# Designing a minibinder for a bacterial NmrA-like domain-containing protein

Target sequence: MRWPYGAAAWAPIHERDIAAVAVRTLTEEGHGGMKYALTGPELLSQVDQLRAIEKAIGRPLRFEEISPESARQQMLAFLPPGLVDVVLDAWAKLVTEPALVTTTVADVTGTPARTFREWATDHAGDFHFSARNEFSHLHAS

Starting binder sequence: SDYEIVEIYGGTPYGYEPFTIKKPKEQKVIKDKKKVVKLAEEDLKKLSPKTRKDILKGIKKELGVN

Backbone model:
Amino acid sequence: MRWPYGAAAWAPIHERDIAAVAVRTLTEEGHGGMKYALTGPELLSQVDQLRAIEKAIGRPLRFEEISPESARQQMLAFLPPGLVDVVLDAWAKLVTEPALVTTTVADVTGTPARTFREWATDHAGDFHFSARNEFSHLHAS
Amino acid sequence: SDYEIVEIYGGTPYGYEPFTIKKPKEQKVIKDKKKVVKLAEEDLKKLSPKTRKDILKGIKKELGVN
């Protein structure tokens, strides 16, 4: 995988946990006015995420760091220029300022947030190693 | 009419897009599972098609509905 900012780190959220929180807000009292920042349980770099994917699909993957400028040209093939710049700027910041990890999923649902490895296992059949597919996996998490 | 608002976000740009859940104030606890799905569908309309589909599938699975 040729990709920029391998050290950029955040805690990817599983869509099943977003769904579980949404259901709780509609079926229980006490959620009105709340702002829920939902994350997964683990701070993971892009390299760490690729390693989890490699284990889930059962075959080796390599991370090749490329320049942001090279990544920009690749991403323009499938994303609007404004979105490309927003994503690259955010990744640059996440190299030195990793995203917050919250306990909100567990606090609201009473169940620990699903791991990124669990997400990778659930989506293993969807992996295509184009720049577009890698962006979709990271963005959806 | 008046709604209770819940804001849900996962740290843009690498989480899911922010969205809100709107619940009518007169309905403190919604027990009708089909109504829960319908309200959630409305709240999810602003999300990308893939994100909306994935979350809605998860909501139906949480509720045990088709």

All structures and binding outcomes here are computed, and none has been tested by experiment.

## 1. What does K61E do to the starting binder?

Binder K61, in the second helix, rests against target R16, another positive residue.

Prediction: The swap is predicted to be neutral, so the starting design remains the current lead. E61 forms a salt bridge with target R16, while binder L39 loses touch with target L26. The bridge may be too exposed to water to add much.

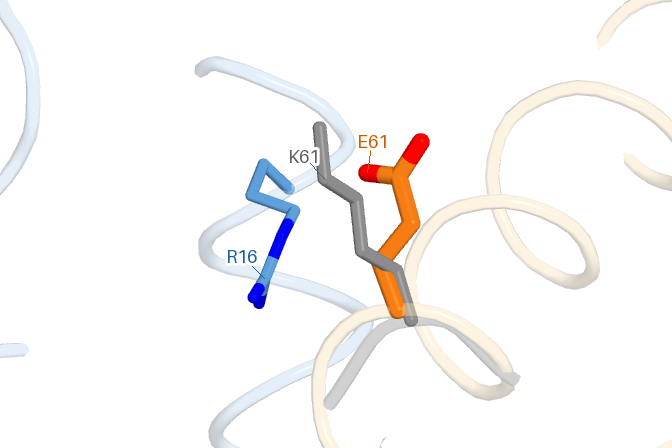
K61E beside target R16, with the old side chain gray, the new one orange and the target blue. Only one of the repeated predictions is pictured each time, with dashes for its possible hydrogen bonds; only those that persist from model to model count as bonds in the text.

## 2. How do S1D, E4D, Y14P and K61E fare together?

Binder S1 has no steady partner, E4 meets target G32, and K61 meets target R16. The binder's loop residue Y14 lies against target W10, V87, A90, W91 and L94, hydrogen-bonding to W91.

Prediction: Predicted affinity falls, and the lead stays. D1 remains free, D4 keeps its contact and E61 makes its salt bridge, but P14 reaches only target V87 and W91. Losing the aromatic ring may contribute, though this mutant cannot isolate it.

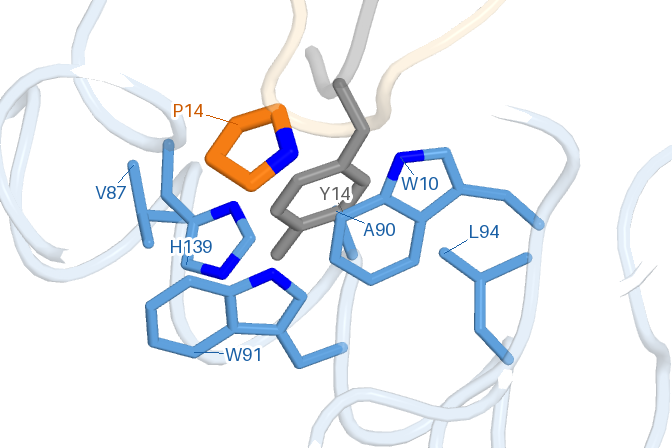
Y14P with target W10, V87, A90, W91, L94 and H139.

## 3. What follows from K28R?

Binder K28 sits in a loop against target E29.

Prediction: The mutant scores level with the current lead and is not kept. R28 adds a salt bridge to target E29, but lysine already supplied a positive charge there, which may explain the tie.

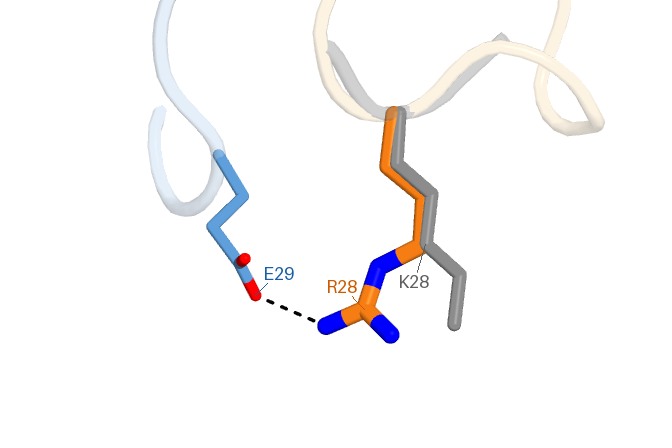
K28R next to target E29.

## 4. What about G10F, Y14D, L39V and K61E?

Binder G10 grazes target L38, and Y14 covers the patch around target W91. Binder L39 and K61 touch target L26 and R16, respectively.

Prediction: The set is predicted to be neutral, leaving the lead unchanged. F10 gains target I13 and I18, D14 retains only target V87, and V39 and E61 loosen their contacts. New hydrophobic packing may offset the losses; either way, Y14 does not appear indispensable.

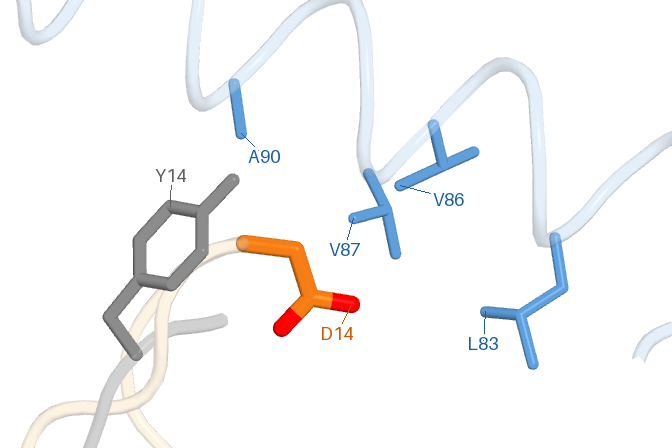
Y14D near target L83, V86, V87 and A90, with the old binder laid onto the new pose.

## 5. How does I59W fare?

Binder I59, in the second helix, nestles against target A19 and V23.

Prediction: This swap is predicted to weaken binding sharply and is dropped. The binder has no reliably modelled placement. Tryptophan is probably too bulky for a spot where two helices lie close together.

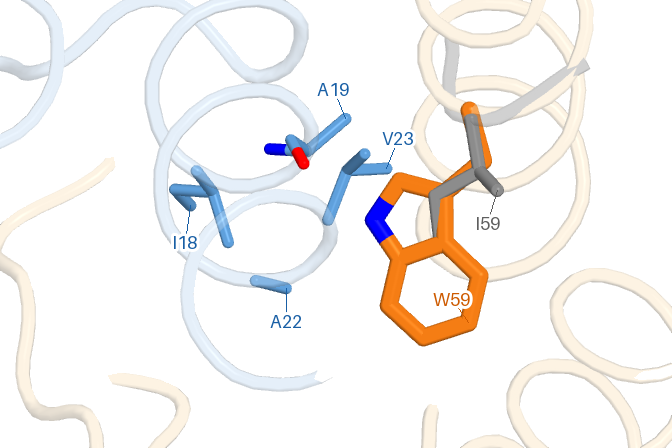
I59W with target I18, A19, A22 and V23.

## 6. What do I8L, I30L, I59V and E62I do?

Binder I8 touches target L38, I30 makes side-chain contact and a backbone hydrogen bond with target L26, and I59 meets target A19 and V23. Binder E62 salt-bridges target R16 and touches target A20 and V23.

Prediction: The mutant scores below the current lead, which stays. L8 adds target V21 and Y36, and V59 keeps its partners. I62 adds target A19 but cannot form the salt bridge, and L30 loses the backbone bond. These lost polar links may matter, but no single swap can be blamed.

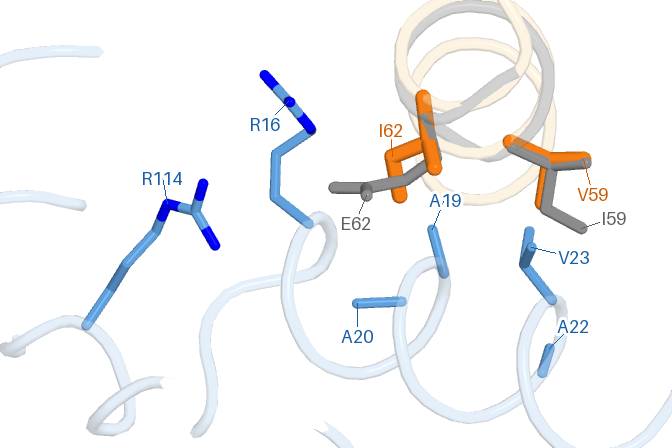
E62I and I59V with target R16, A19, A20, A22, V23 and R114.

## 7. What happens with Y16F, K28E, V29Y and L63W?

Binder Y16 contacts target I13, I18 and A140. Binder K28 and V29 flank target E29, and L63 meets target V23.

Prediction: This is expected to be a much weaker binder and is set aside. The pose shifts: F16 trades target A140 for L38, E28 and Y29 lose target E29, and W63 moves to target L26 and T27. Binder I30 loses its hold on target L26. Added bulk or charge repulsion could be responsible.

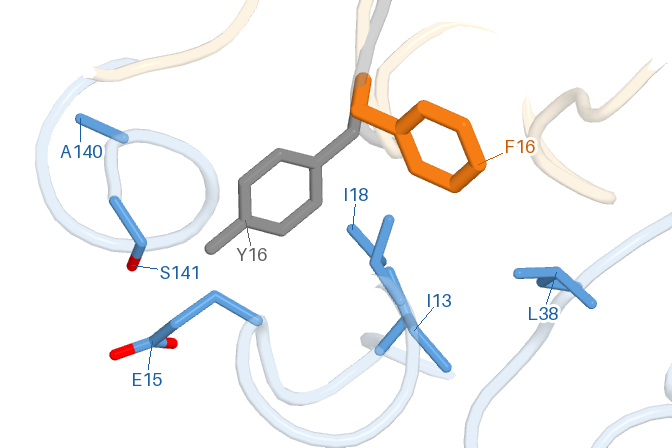
Y16F among target I13, E15, I18, L38, A140 and S141.

## 8. How do V6I, F19Y, K28R and I55V combine?

Binder V6 touches target T25, H31 and Y36, F19 touches target I18, and K28 touches target E29. Binder I55 meets target I18 and A19.

Prediction: Together they are predicted to be deleterious, so the lead holds. All the swapped residues keep their partners, and the contacts offer no clear explanation.

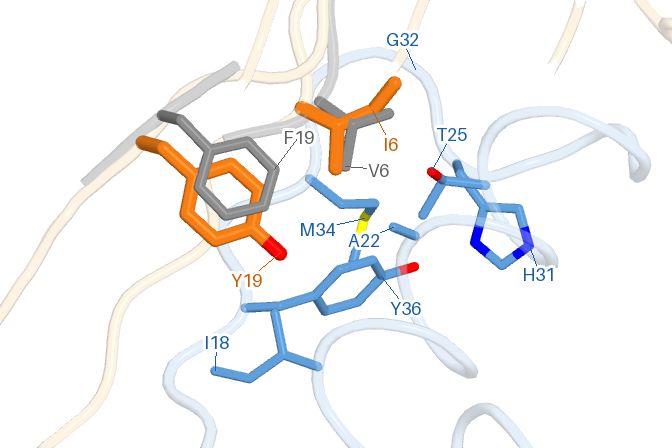
V6I and F19Y with target I18, A22, T25, H31, G32, M34 and Y36.

## 9. What is the effect of E4N?

Binder E4, early in the first strand, lies against target G32.

Prediction: Predicted affinity drops, and the swap is discarded. N4 only brushes target G32. Glutamate's length or charge may help, but this small contact change does not settle the cause.

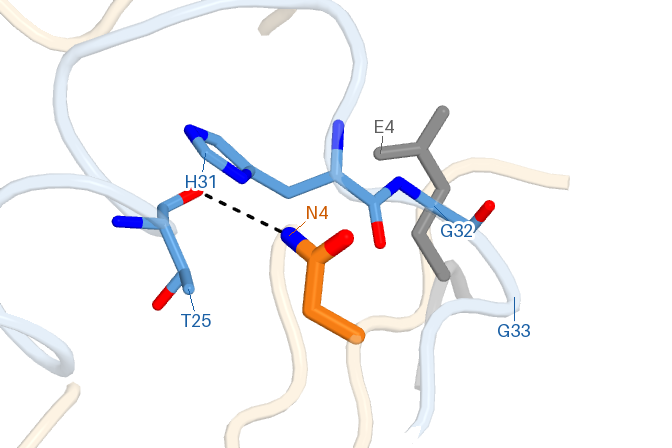
E4N near target T25, H31, G32 and G33, with the old binder laid onto the new pose.

## 10. What does I8Y change?

Binder I8, in the first strand, leans on target L38.

Prediction: The mutant scores below the current lead and is not adopted. The pose shifts, leaving Y8 without a steady partner. The ring probably fits poorly where isoleucine sat.

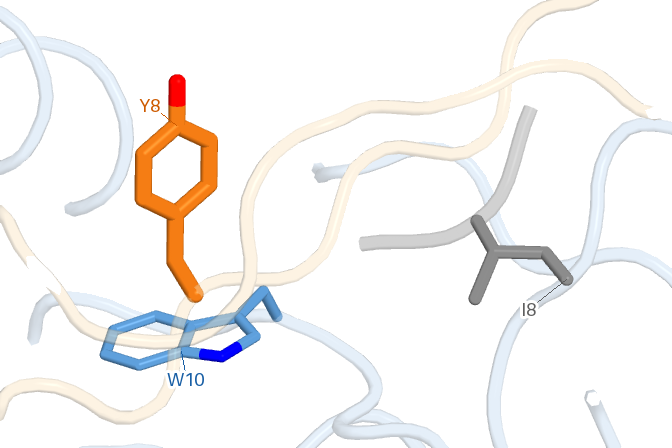
I8Y and target W10, with the old binder laid onto the new pose.

## 11. What comes of E17D?

Binder E17, in the second strand, has no lasting contact with the target.

Prediction: The swap is predicted to strengthen binding, and this mutant becomes the current lead. D17 merely grazes target S141. Binder V29 and K50 pick up target E28 and H137, respectively, while binder L39 loses target L26. The benefit may be indirect, as these contacts do not clearly explain it.

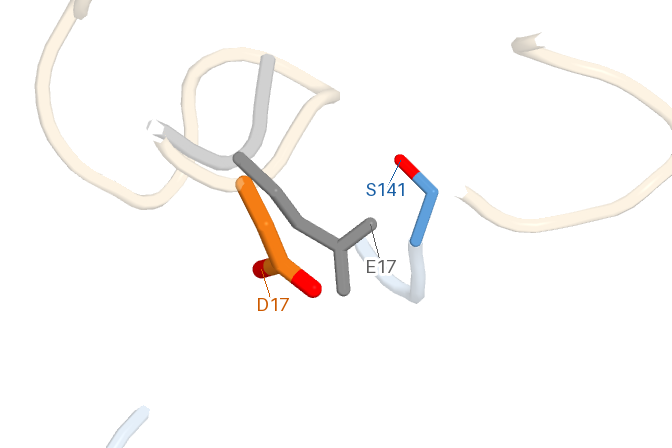
E17D beside target S141.

## 12. How does Y16F fare alone?

In the current lead, binder Y16 touches target I13 and I18 and has a backbone hydrogen bond with target S141.

Prediction: Predicted affinity is about the same, so the lead stays. F16 keeps target I13 and I18 and adds L38, without the bond to S141. The hydroxyl seems dispensable, which suggests that other swaps drove the drop in mutant 7.

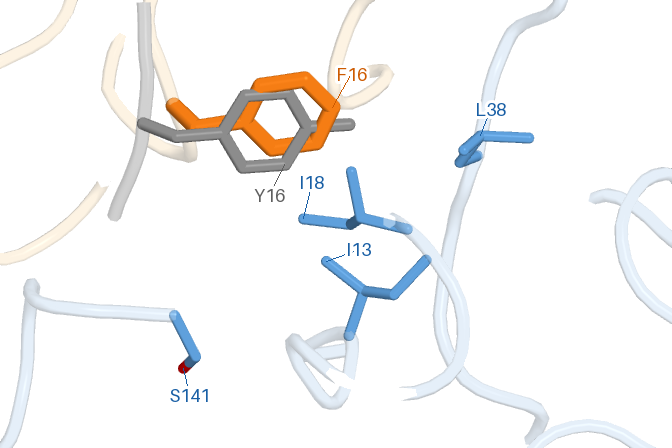
Y16F with target I13, I18, L38 and S141.

## 13. What does I55S do?

Binder I55, in the second helix, sits against target I18 and A19.

Prediction: Predicted affinity falls steeply, and the swap is rejected. S55 makes only glancing contact with target E15, I18 and A19. Small, polar serine probably leaves this hydrophobic patch poorly covered.

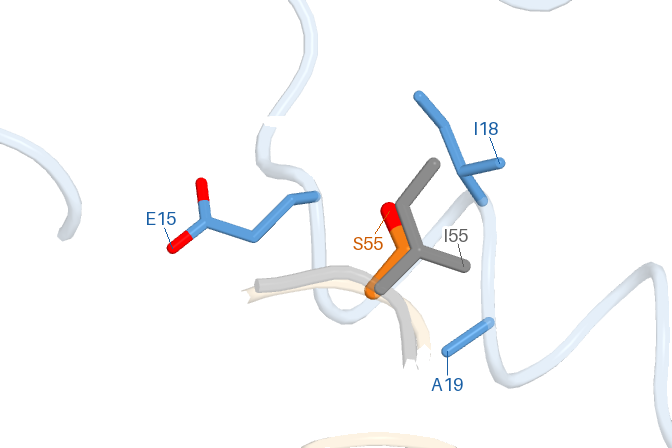
I55S facing target E15, I18 and A19.

## 14. How does I8L fare alone?

Binder I8 contacts target L38.

Prediction: The mutant is expected to be a weaker binder, so I8 stays. L8 adds target A22 and Y36, while binder Y14 trades target W10 for V87. A wider reach evidently need not mean a better fit. Isoleucine's branching near the backbone may suit the strand better than leucine or tyrosine.

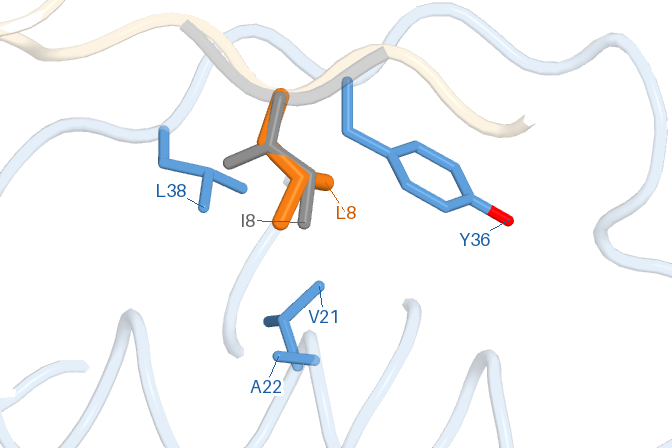
I8L among target V21, A22, Y36 and L38.

## 15. What follows from G10I, V36I, A40L and G58A?

Binder V36 contacts target L26. Binder G10 skims target L38, A40 skims target L26, and G58 skims target R16 and A19.

Prediction: The mutant scores above the current lead and replaces it, carrying E17D along. I10 reaches target I18, L40 covers target A22, V23 and L26, and A58 meets target E15 and R16. I36 makes only light contact, and binder Y16 leaves target I13 and I18. The larger side chains probably fill gaps, and alanine may steady the helix, but the credit belongs to the set.

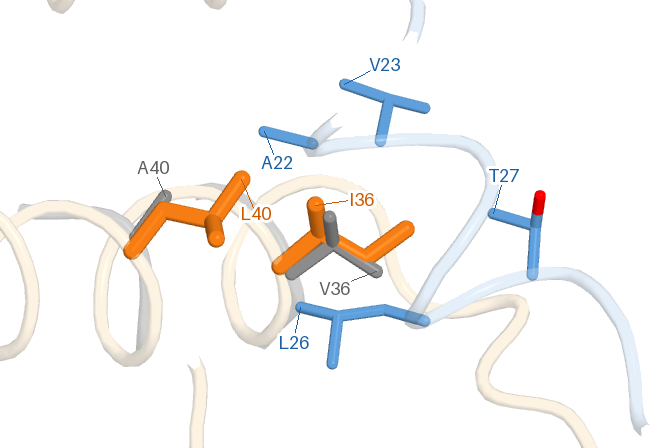
A40L and V36I with target A22, V23, L26 and T27.

## 16. What about E7Q, I10M, P13K and A58F?

Binder E7 makes backbone hydrogen bonds with target M34 and Y36 and touches target K35. Binder I10 meets target I18, P13 meets target W10, and A58 meets target E15 and R16.

Prediction: The set is predicted to be strongly deleterious, and the lead stands. The binder takes a different pose, with Q7 and K13 disengaged, M10 on target W91 and F58 on target R16. Crowding by F58 or the lost charge beside target K35 might disrupt the strand pairing.

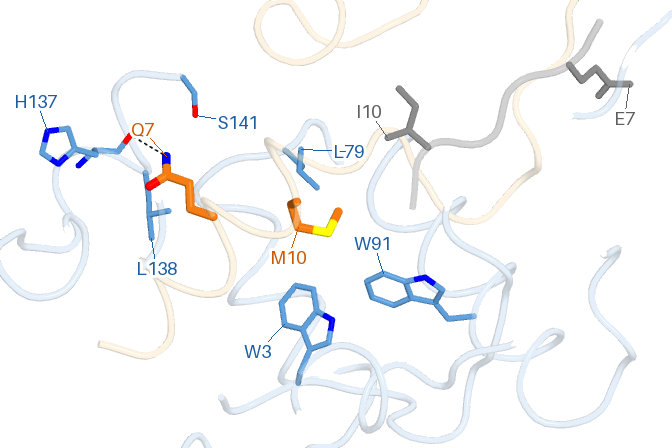
I10M and E7Q with target W3, L79, W91, H137, L138 and S141, the old binder laid onto the new pose.

## 17. How do E4D, I8G, I55S and K61H fare?

Binder E4 touches target G32, I8 touches target Y36 and L38, I55 touches target I18, and K61 touches target R16.

Prediction: These swaps are predicted to weaken binding and are left behind. D4 keeps its contact, but G8, S55 and H61 only brush the target. Lost hydrophobic packing is a likely cause, consistent with I55S alone.

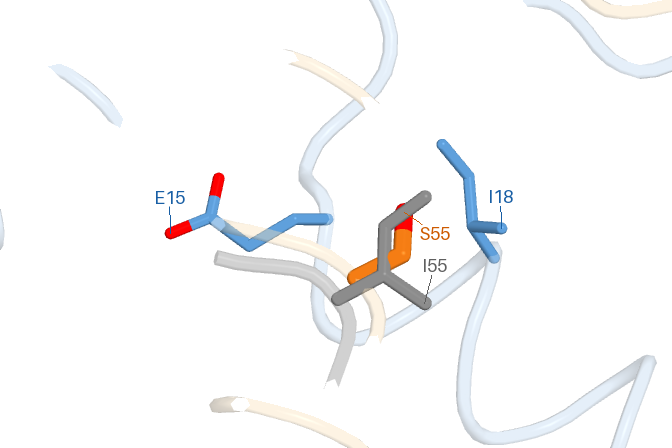
I55S near target E15 and I18.

## 18. What happens with E7G, I10Q, V29K and D54E?

Binder E7 pairs with the target strand at M34 and Y36, and I10 meets target I18. Binder V29 touches target T27, and D54 grazes target E15.

Prediction: The mutant scores far below the current lead, which stays. The pose shifts, G7 loses the pairing, and Q10 makes a backbone hydrogen bond with target W91. K29 spans target T27 to E29, while E54 sits near the like charges of target E15 and D126. Flexible glycine may loosen the strand, though the swaps cannot be separated.

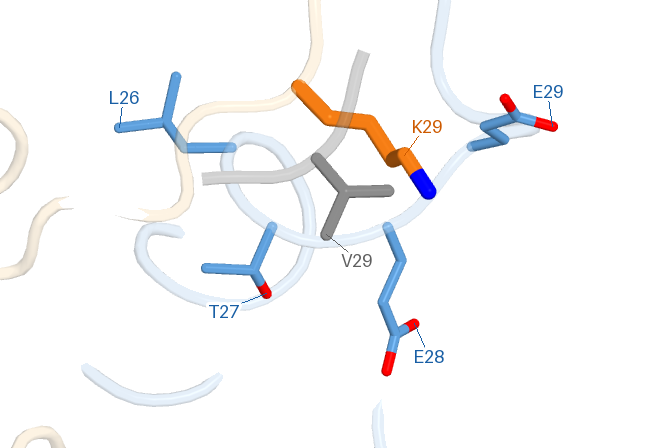
V29K beside target L26, T27, E28 and E29.

## 19. What is the effect of I21T?

Binder I21, in the second strand, rests on target A22, T25 and L26.

Prediction: The swap is predicted to be neutral and is not kept. T21 retains target A22 and hydrogen-bonds to T25, perhaps making up for the lost contact with L26.

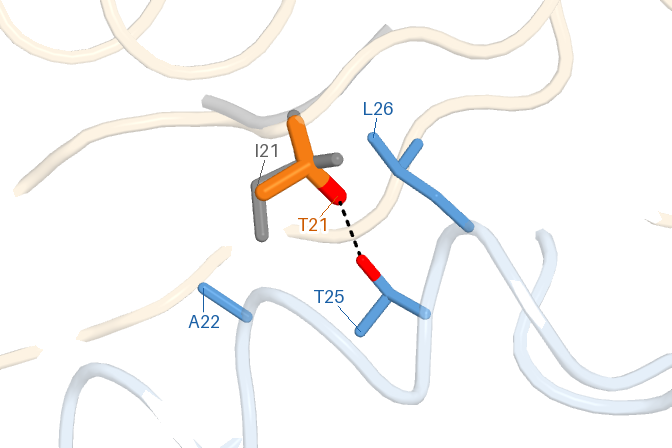
I21T with target A22, T25 and L26.

## Which design ends up ahead?

Mutant 15 is the overall best, carrying G10I, E17D, V36I, A40L and G58A. It is expected to be a much stronger binder than the starting design, with a confidently modelled interface.

Final binder sequence: SDYEIVEIYIGTPYGYDPFTIKKPKEQKVIKDKKKIVKLLEEDLKKLSPKTRKDILKAIKKELGVN

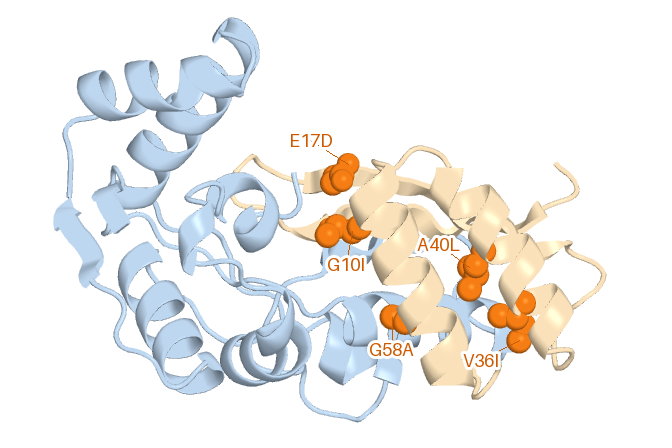
The final complex, with the target pale blue, the binder pale orange and side chains that differ from the start as orange spheres.

## What does this target want from a binder?

The predictions favor a binder strand, positions 5 to 11, that makes backbone hydrogen bonds with target G33, M34, Y36 and L38. Along and beside it, they favor glutamate at 4 and isoleucine at 8. Both mutants that replaced E7 and I10 lost the pairing at position 7, although they carried other swaps too.

They also favor aliphatic side chains against the target helix from I18 to L26, at binder positions 10, 40, 55 and 59, with a small alanine at 58. The support for 10, 40 and 58 comes from their joint introduction. The best design also keeps binder I30 bonded to target L26 and binder E62 paired with target R16, and has aspartate at 17, favored for unclear reasons.

The models tolerate phenylalanine at 16 and threonine at 21, and gain nothing from new salt bridges at 28 or 61. They argue against leucine or tyrosine at 8, and most strongly against serine at 55 and tryptophan at 59.